# Side-chain replacements in a nanobody against a thioredoxin-like protein

The target is a thioredoxin-like fold domain-containing protein from a Sphingomonadales bacterium.

Target sequence: MPIESPKQKLYIELITGSSCPACVTIKERLKTIIDELNPEQINFQEIDVLEEIDYAVELGVINTPAIVLNGKLAFSAVPSLKKLRNTLQDYLK

Starting nanobody, numbered sequentially along the chain: QVQLVESGGGLVQAEGSLRLSCLVSGDTSSAFYMGWYRQAPGKQREFVARIRVFGAIRYADSVRGRFTISKDNSKKTLYLQMGSLQPEDTAVYYCRLESNSGYWGQGTQVTVSS

Predicted structure:
């Protein structure tokens, strides 16, 4: 990243919508997994799709929740907990 | 702590160009994007441009095609190249780092004369 500490290896953006119970669930799962792995190397941000419509379109987001890793759409549907954890671990290698 | 220091403002004639710089110091590991805002006298501060960590860029409609945001990691510097400047672009321009805490610079004055 151009203006950042070299410690950060993974940037997670959760694209959410209004009235989205699955968004609440996946947000809590993400926070838990981040704490298990390495919170010092992971940045997490929730992004409201309605506030960032152009960005969501550029990413190819068509449904919420969507998980974006290092600027690239990684999950457009809620992944299994195991798949999510393994994917995030691979980014930290 | 993060510190942001803008420079490069000044007086320029309409249709002229300026390049603003924002020198970043401190721990930026929590940042998601950086950007430029501006505030004209008597008006609210308004968005100008931003660049996300992985390069996605957004401009306000009023500056699209005339302004270019960029960054140089080795110099820890964010830039705003402003071209085709008009009197309506006169404002104090602020650098912002968006993170959980959010940070602003002190601003640099840009004045465009007719």

All structures and effects below are computational predictions, judged at the binding interface, and none is measured.

## Round 1: methionine in place of Phe32

The starting nanobody is the first template, the best design so far against which a replacement is judged. Its Phe32, in CDR1, lies against target strand residues Asn43, Phe44 and Gln45.

Predicted affinity is lower with methionine, and the template stays. The variant has no reliable pose, so its contacts are unknown. A flexible chain may cover this strand less well than a flat, rigid ring.

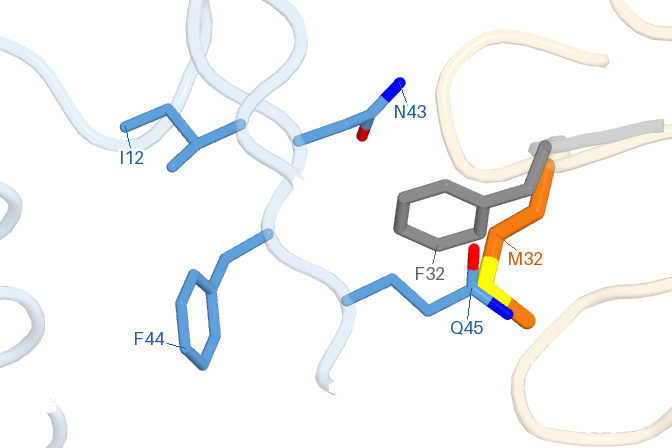
Methionine (orange) in place of Phe32 (gray), with the variant laid onto the earlier pose beside target Ile12, Asn43, Phe44 and Gln45 (blue). Throughout, dashed lines are the polar contacts of just the one model drawn; the text follows the consensus of the predictions, so the two can differ.

## Round 2: aspartate in place of Ser29, tyrosine in place of Phe54

Binder Ser29, in CDR1, touches target Gln8 and makes a backbone hydrogen bond to target Asn43. Phe54, in CDR2, rests against the target's Tyr11, Asn70 and Gly71.

The pair brings a predicted loss and is dropped. With no dependable placement of the binder, the cost could come from the new charge, the added hydroxyl or both.

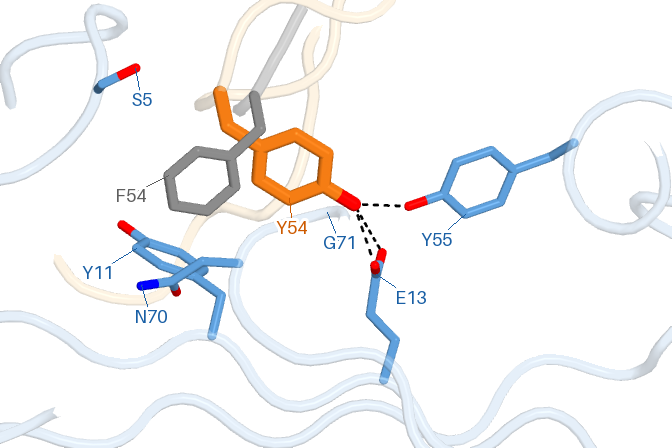
Tyrosine in place of Phe54, with target Tyr11, Tyr55, Asn70 and Gly71.

## Round 3: glycine in place of Ala56

The methyl group of Ala56, in CDR2, is all the side chain this residue has for its contact with Tyr55 on a target helix.

Predicted affinity is about the same, and the template keeps alanine. The variant's pose is uncertain, but the result suggests that the methyl contributes little.

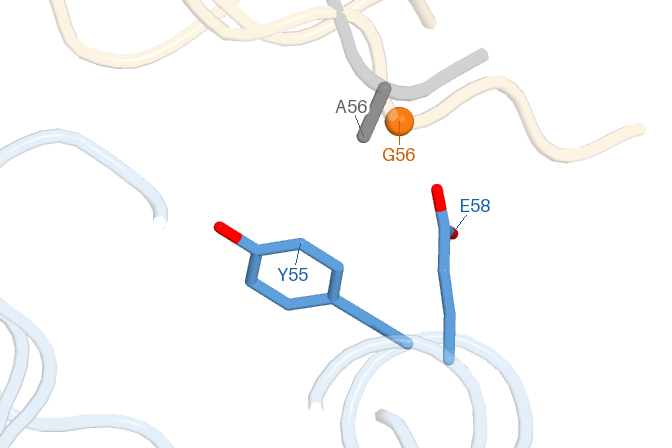
Glycine in place of Ala56, with target Tyr55 and Glu58.

## Round 4: glutamine in place of Phe32

This replacement offers a polar amide to the target's Asn43, Phe44 and Gln45, where the binder has an aromatic ring.

The result is a predicted loss, so phenylalanine remains. No trustworthy pose emerges. Since polar glutamine and nonpolar methionine both fall short, the ring's shape probably matters.

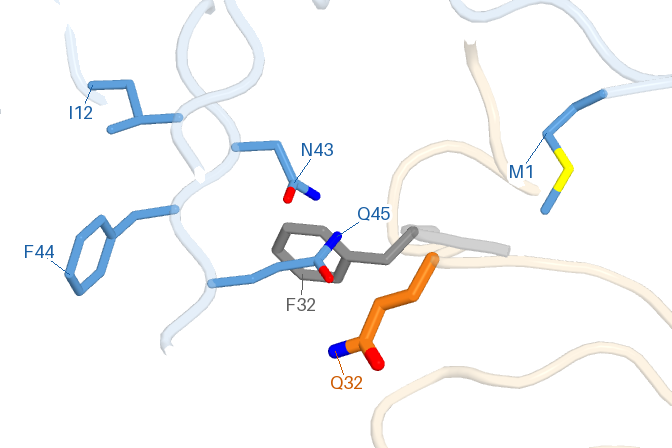
Glutamine in place of Phe32, with target Ile12, Asn43, Phe44 and Gln45.

## Round 5: tyrosine in place of Ser29

A large ring replaces the small binder serine that sits beside target Gln8 and bonds through the backbone to target Asn43.

Tyrosine lowers predicted affinity and is not kept. Its contacts cannot be established. A backbone hydrogen bond needs no particular side chain, but added bulk could displace the loop that makes it.

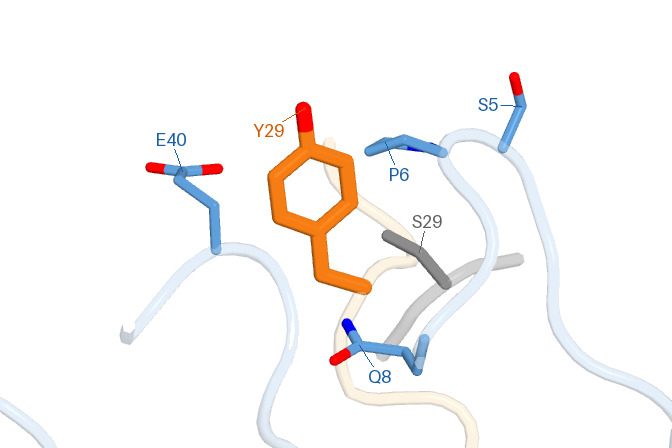
Tyrosine in place of Ser29, with target Ser5, Pro6, Gln8 and Glu40.

## Round 6: leucine in place of Phe32, isoleucine in place of Phe54

Both binder rings become aliphatic chains. Phe32 covers the target strand from Asn43 to Gln45, and Phe54 meets target Tyr11, Asn70 and Gly71.

Predicted affinity is lower, leaving the template unchanged. The model cannot settle on a pose. Hydrophobicity alone appears insufficient at one or both sites, though the pair does not reveal which.

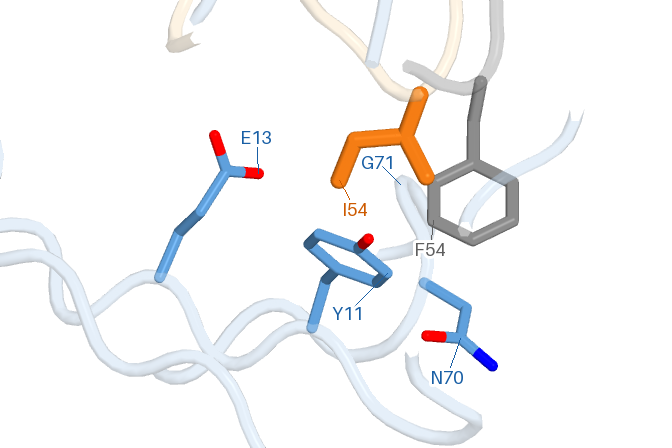
Isoleucine in place of Phe54, with target Tyr11, Glu13, Asn70 and Gly71.

## Round 7: glutamine in place of Phe54

Here binder Phe54 changes alone. Its ring spans the target's strand residue Tyr11 and loop residues Asn70 and Gly71.

A predicted loss follows, and the ring stays. Although the variant's position is unresolved, this patch plausibly prefers a broad nonpolar face to a flexible amide that must shed water to be buried.

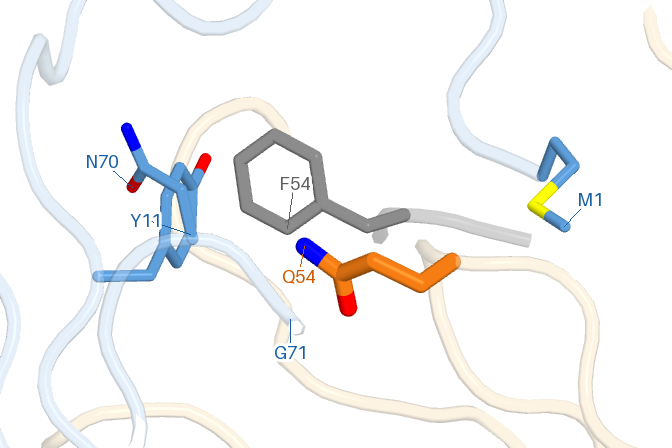
Glutamine in place of Phe54, with target Met1, Tyr11, Asn70 and Gly71.

## Round 8: tyrosine in place of Phe32, lysine in place of Arg58

Binder Phe32 lies along target Asn43 to Gln45, while Arg58, in CDR2, only grazes target Glu51.

Predicted affinity is essentially unchanged, and neither replacement is adopted. There is no firm pose to inspect. Keeping a ring at one site and a positive charge at the other may explain the tolerance, although opposing effects could also cancel.

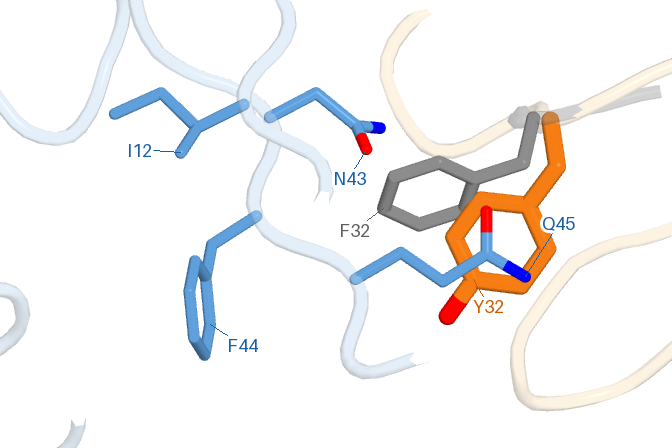
Tyrosine in place of Phe32, with target Ile12, Asn43, Phe44 and Gln45.

## Round 9: valine in place of Arg52

Binder Arg52, in CDR2, forms salt bridges with target Glu13 and Glu52 and leans against target Tyr55.

With valine, predicted affinity is lower, so arginine stays. The new contacts are uncertain, but a short, neutral side chain cannot form salt bridges, and their removal is the likely cost.

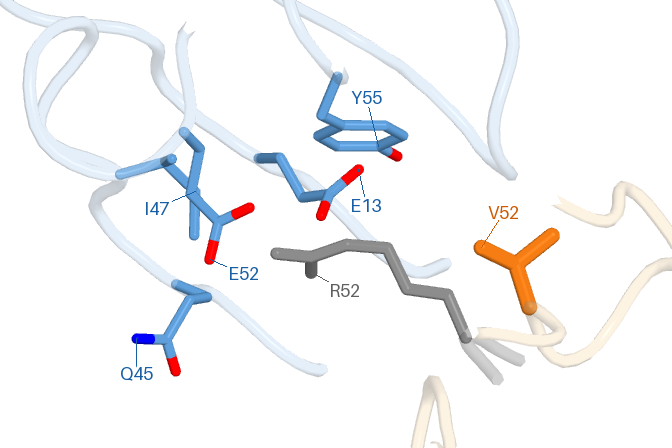
Valine in place of Arg52, with target Glu13, Glu52 and Tyr55.

## Round 10: tyrosine in place of Ser29, glutamine in place of Ile57

Binder Ser29 contacts target Gln8 and Asn43. Ile57, in CDR2, makes only a glancing contact with target Glu58.

This combination gives a predicted loss and is set aside, without a credible pose. Tyrosine at binder position 29 is already unfavorable alone. Glutamine does not rescue it, and its own effect remains unknown.

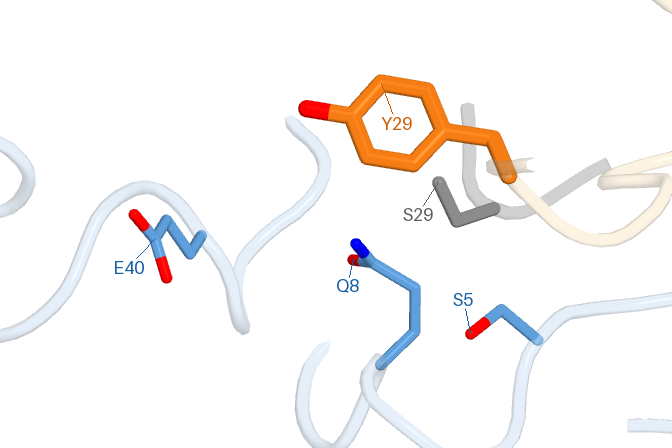
Tyrosine in place of Ser29, with the variant laid onto the earlier pose beside target Ser5, Gln8 and Glu40.

## Round 11: histidine in place of Thr28, glutamate in place of Arg58

Binder Thr28, in CDR1, brushes Met1 and Ile3 at the target's N terminus. Arg58 lies at the edge of contact with target Glu51.

Predicted affinity is lower, and the template stands. The binder cannot be placed with confidence. Glutamate could be repelled by the acidic target surface nearby, but histidine may also contribute.

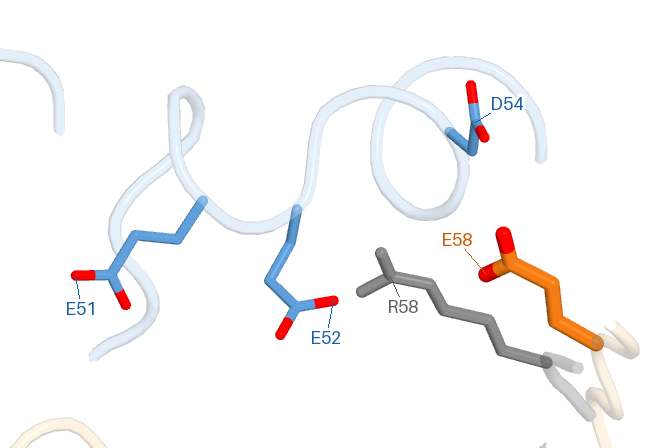
Glutamate in place of Arg58, with target Glu51, Glu52 and Asp54.

## Round 12: glycine in place of Asp27, methionine in place of Phe32

Both binder positions are in CDR1. Asp27 has no lasting contact with the target, whereas Phe32 meets target Asn43, Phe44 and Gln45.

The outcome is a predicted loss, and both replacements are discarded. The pose is undetermined. Losing the ring could account for the result, as in round 1, and the extra flexibility of glycine does not make up for it.

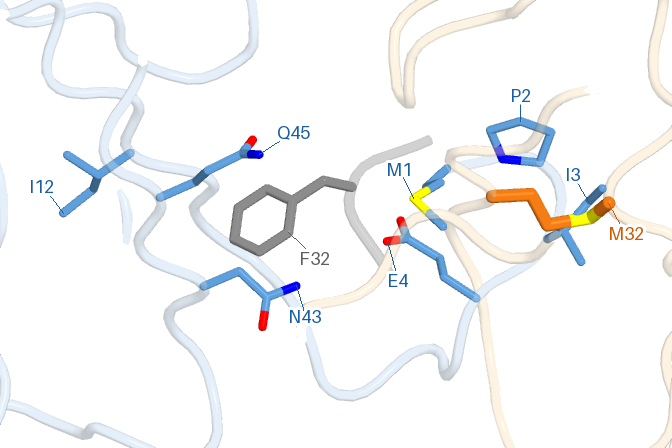
Methionine in place of Phe32, with the variant laid onto the earlier pose beside target Met1, Ile12, Asn43 and Gln45.

## Round 13: arginine in place of Thr28, tryptophan in place of Arg58

Larger side chains enter two marginal binder sites: Thr28 near target Met1 and Ile3, and Arg58 near target Glu51.

Together they lower predicted affinity and are not retained. Without a reliable pose, crowding at either site cannot be distinguished from loss of the positive charge at position 58.

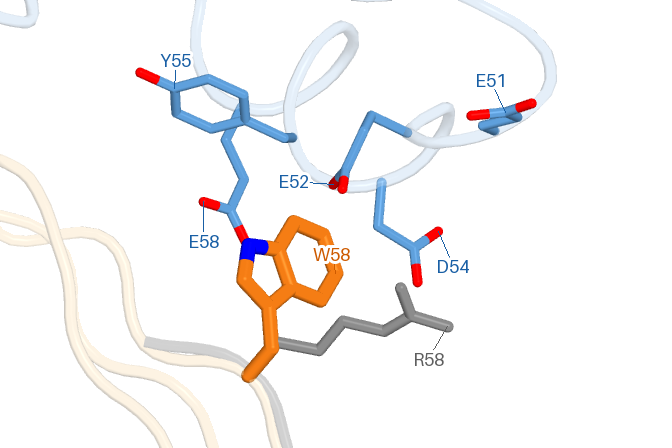
Tryptophan in place of Arg58, with the variant laid onto the earlier pose beside target Glu51, Glu52, Asp54, Tyr55 and Glu58.

## Round 14: phenylalanine in place of Arg52

An aromatic ring replaces the binder arginine that touches target Tyr55 and pairs with target Glu13 and Glu52.

Again there is a predicted loss, and the template holds. No convincing pose is found. Large and small neutral residues both fall short here, which points to charge as the missing property.

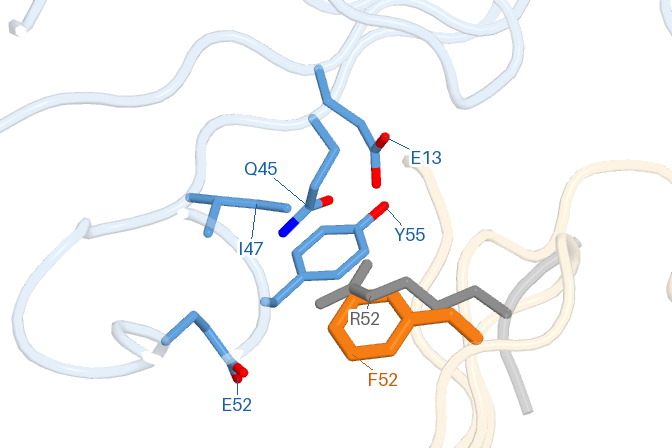
Phenylalanine in place of Arg52, with target Glu13, Glu52 and Tyr55.

## Round 15: glycine in place of Ala56, lysine in place of Glu98

Binder Ala56 touches target Tyr55. Glu98, in CDR3, makes no persistent contact with the target.

Predicted affinity is much higher, and this variant becomes the template. The pose shifts. Gly56 has no stable contact, while Lys98 hydrogen-bonds to target Gln45 and lies against target Glu52.

Elsewhere, binder Thr28 gains a hydrogen bond to the backbone of target Met1, and binder Tyr33 gains one to target Glu52. Binder Ser30 takes over the backbone bond to target Asn43 from Ser29, which also leaves target Gln8. Binder Val24 loses target Ile3.

Glycine alone made little difference in round 3, so lysine probably drives the gain, though it is never tested alone. Reversing the charge plausibly turns repulsion from an acidic surface into attraction.

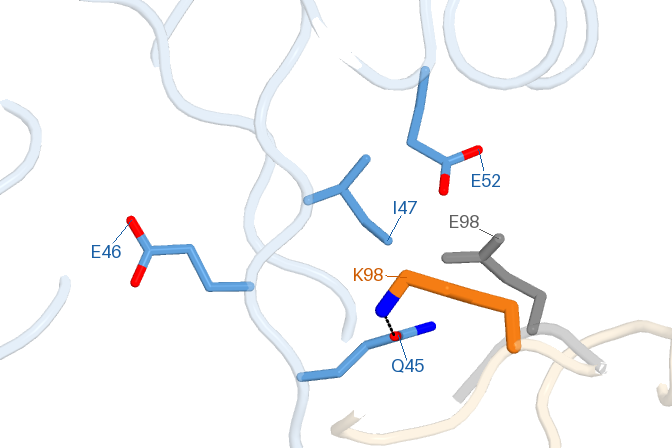
Lysine in place of Glu98, with the old binder laid onto the new pose beside target Gln45, Glu46, Ile47 and Glu52.

## Round 16: isoleucine in place of Ala31, valine in place of Phe54

In the new template, CDR1 residue Ala31 lightly touches target Pro2, Ile3 and Tyr11. Binder Phe54 sits against target Pro6, Tyr11 and Asn70.

The predicted loss is large, and the pair is rejected. Ile31 contacts target Pro2, and Val54 keeps the same neighbors as the ring. Binder Tyr37 gains packing against target Asp54, but Ser30 loses its backbone bond to target Asn43. Isoleucine may push CDR1 out of position, or valine may fill its patch less fully.

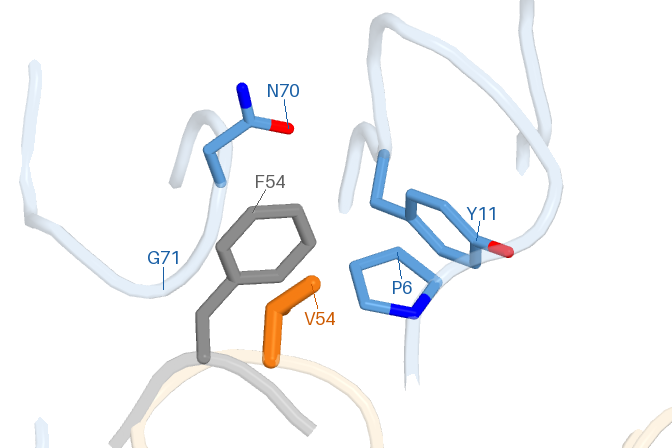
Valine in place of Phe54, with target Pro6, Tyr11, Asn70 and Gly71.

## Round 17: alanine in place of Ser29, lysine in place of Arg58

Binder Ser29 now only skims target Lys7, Tyr11 and Asn43, while Arg58 rests against target Glu58.

Predicted affinity is far lower, so the template is kept. The pose moves: Ala29 grazes target Glu4, Ser5, Pro6 and Gln8, and Lys58 forms a salt bridge with target Asp54. Contacts with the target's N terminus rearrange, and binder Thr28 loses its hold on Met1.

These changes do not clearly explain so large a loss or assign it to either replacement. A new salt bridge evidently does not guarantee a predicted gain.

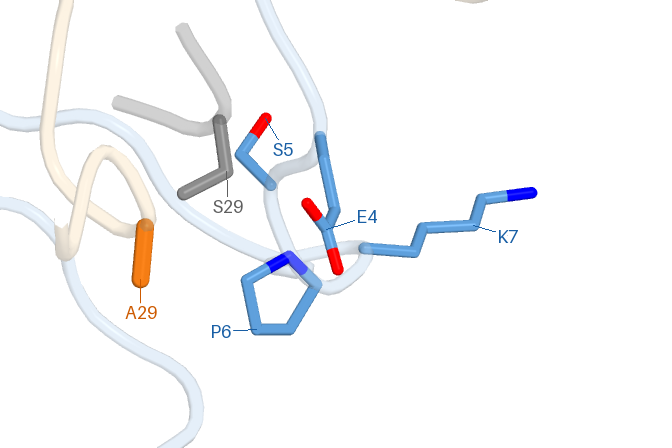
Alanine in place of Ser29, with target Glu4, Ser5, Pro6 and Lys7.

## Round 18: alanine in place of Arg52

In the current pose, binder Arg52 lies along target helix residues Tyr55, Glu58 and Leu59, forming a salt bridge with Glu58.

Alanine causes a large predicted loss and is not carried forward. It makes no sustained target contact. Binder Tyr37 also loses its hydrogen bond to target Asp54, and binder Val53 leaves target Tyr11. New contacts with target Gly71 and Met1 do not compensate. Arginine's reach and charge seem to anchor the binder in both poses.

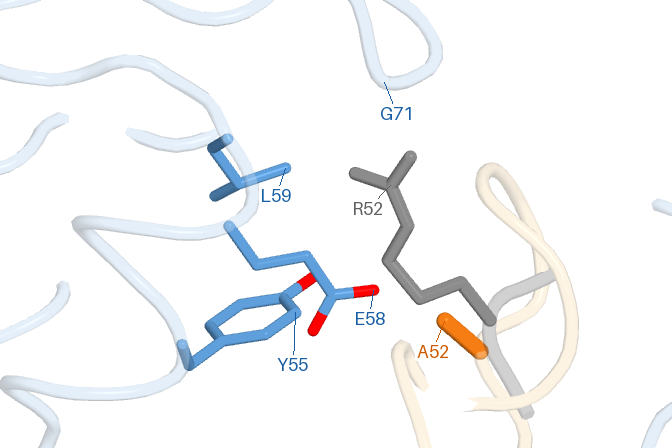
Alanine in place of Arg52, with target Tyr55, Glu58, Leu59 and Gly71.

## Round 19: proline in place of Ser30

Binder Ser30, in CDR1, contributes a backbone hydrogen bond to target Asn43.

Proline brings a predicted gain, and the variant becomes the template. Pro30 keeps that bond and adds packing against target Lys7 and Tyr11. Its neighbor Ala31 gains a backbone-to-backbone hydrogen bond with target Pro2, while binder Thr28 releases target Met1 and binder Met34 moves from Pro2 to Met1. The proline ring likely supplies nonpolar surface while stiffening the loop in a useful shape.

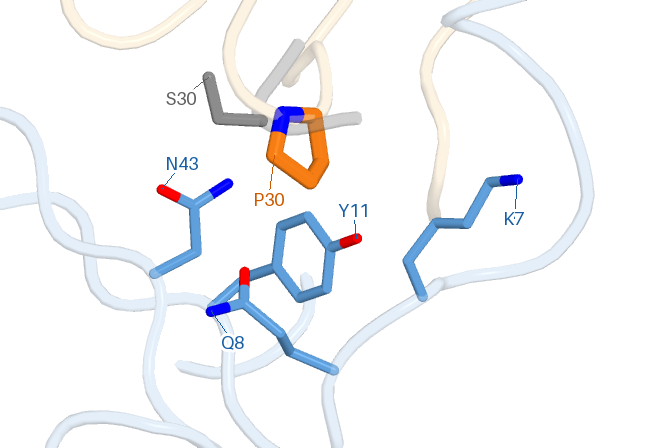
Proline in place of Ser30, with target Lys7, Gln8, Tyr11 and Asn43.

## What this target wants from a binder

The best design overall carries Pro30, Gly56 and Lys98. Its predicted affinity is much higher than that of the starting nanobody, and its modelled interface is moderately confident.

Final sequence: QVQLVESGGGLVQAEGSLRLSCLVSGDTSPAFYMGWYRQAPGKQREFVARIRVFGGIRYADSVRGRFTISKDNSKKTLYLQMGSLQPEDTAVYYCRLKSNSGYWGQGTQVTVSS

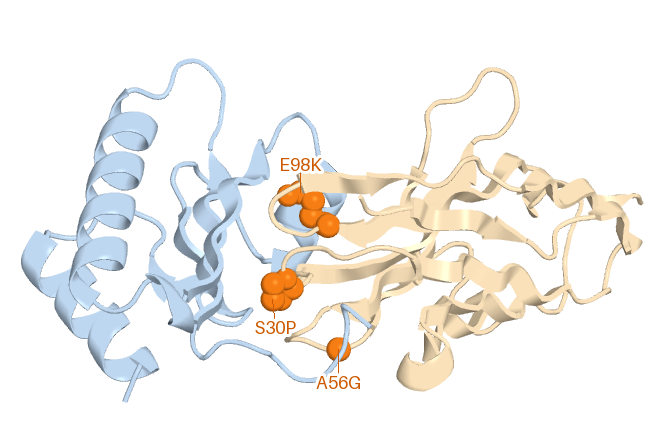
The final complex, with the target pale blue, the binder pale orange and the side chains that differ from the start as orange spheres.

The predictions favor positive side chains facing the target's acidic Glu52, Asp54 and Glu58. Binder Arg52 is the best supported: it pairs with target Glu58, and every neutral substitute tried brings a predicted loss. Lysine suits binder position 98, beside target Gln45 and Glu52. Binder Arg50 and Arg96 add salt bridges in the final model, though neither is tested.

They also favor aromatic rings at binder position 32, over the target strand from Asn43 to Gln45, and at position 54, against target Pro6, Tyr11, Asn70 and Gly71. Phenylalanine is the best supported choice at both. Proline is preferred at binder position 30, where it meets target Lys7 and Tyr11 and preserves the backbone bond to Asn43. Position 56 appears to need no side chain.

The predictions argue against neutralizing binder Arg52, removing either ring, putting a bulky residue at position 29 or keeping an acid at position 98. More tentatively, they favor leaving binder Arg58 alone, since it is changed only in pairs and none of those gives a predicted gain.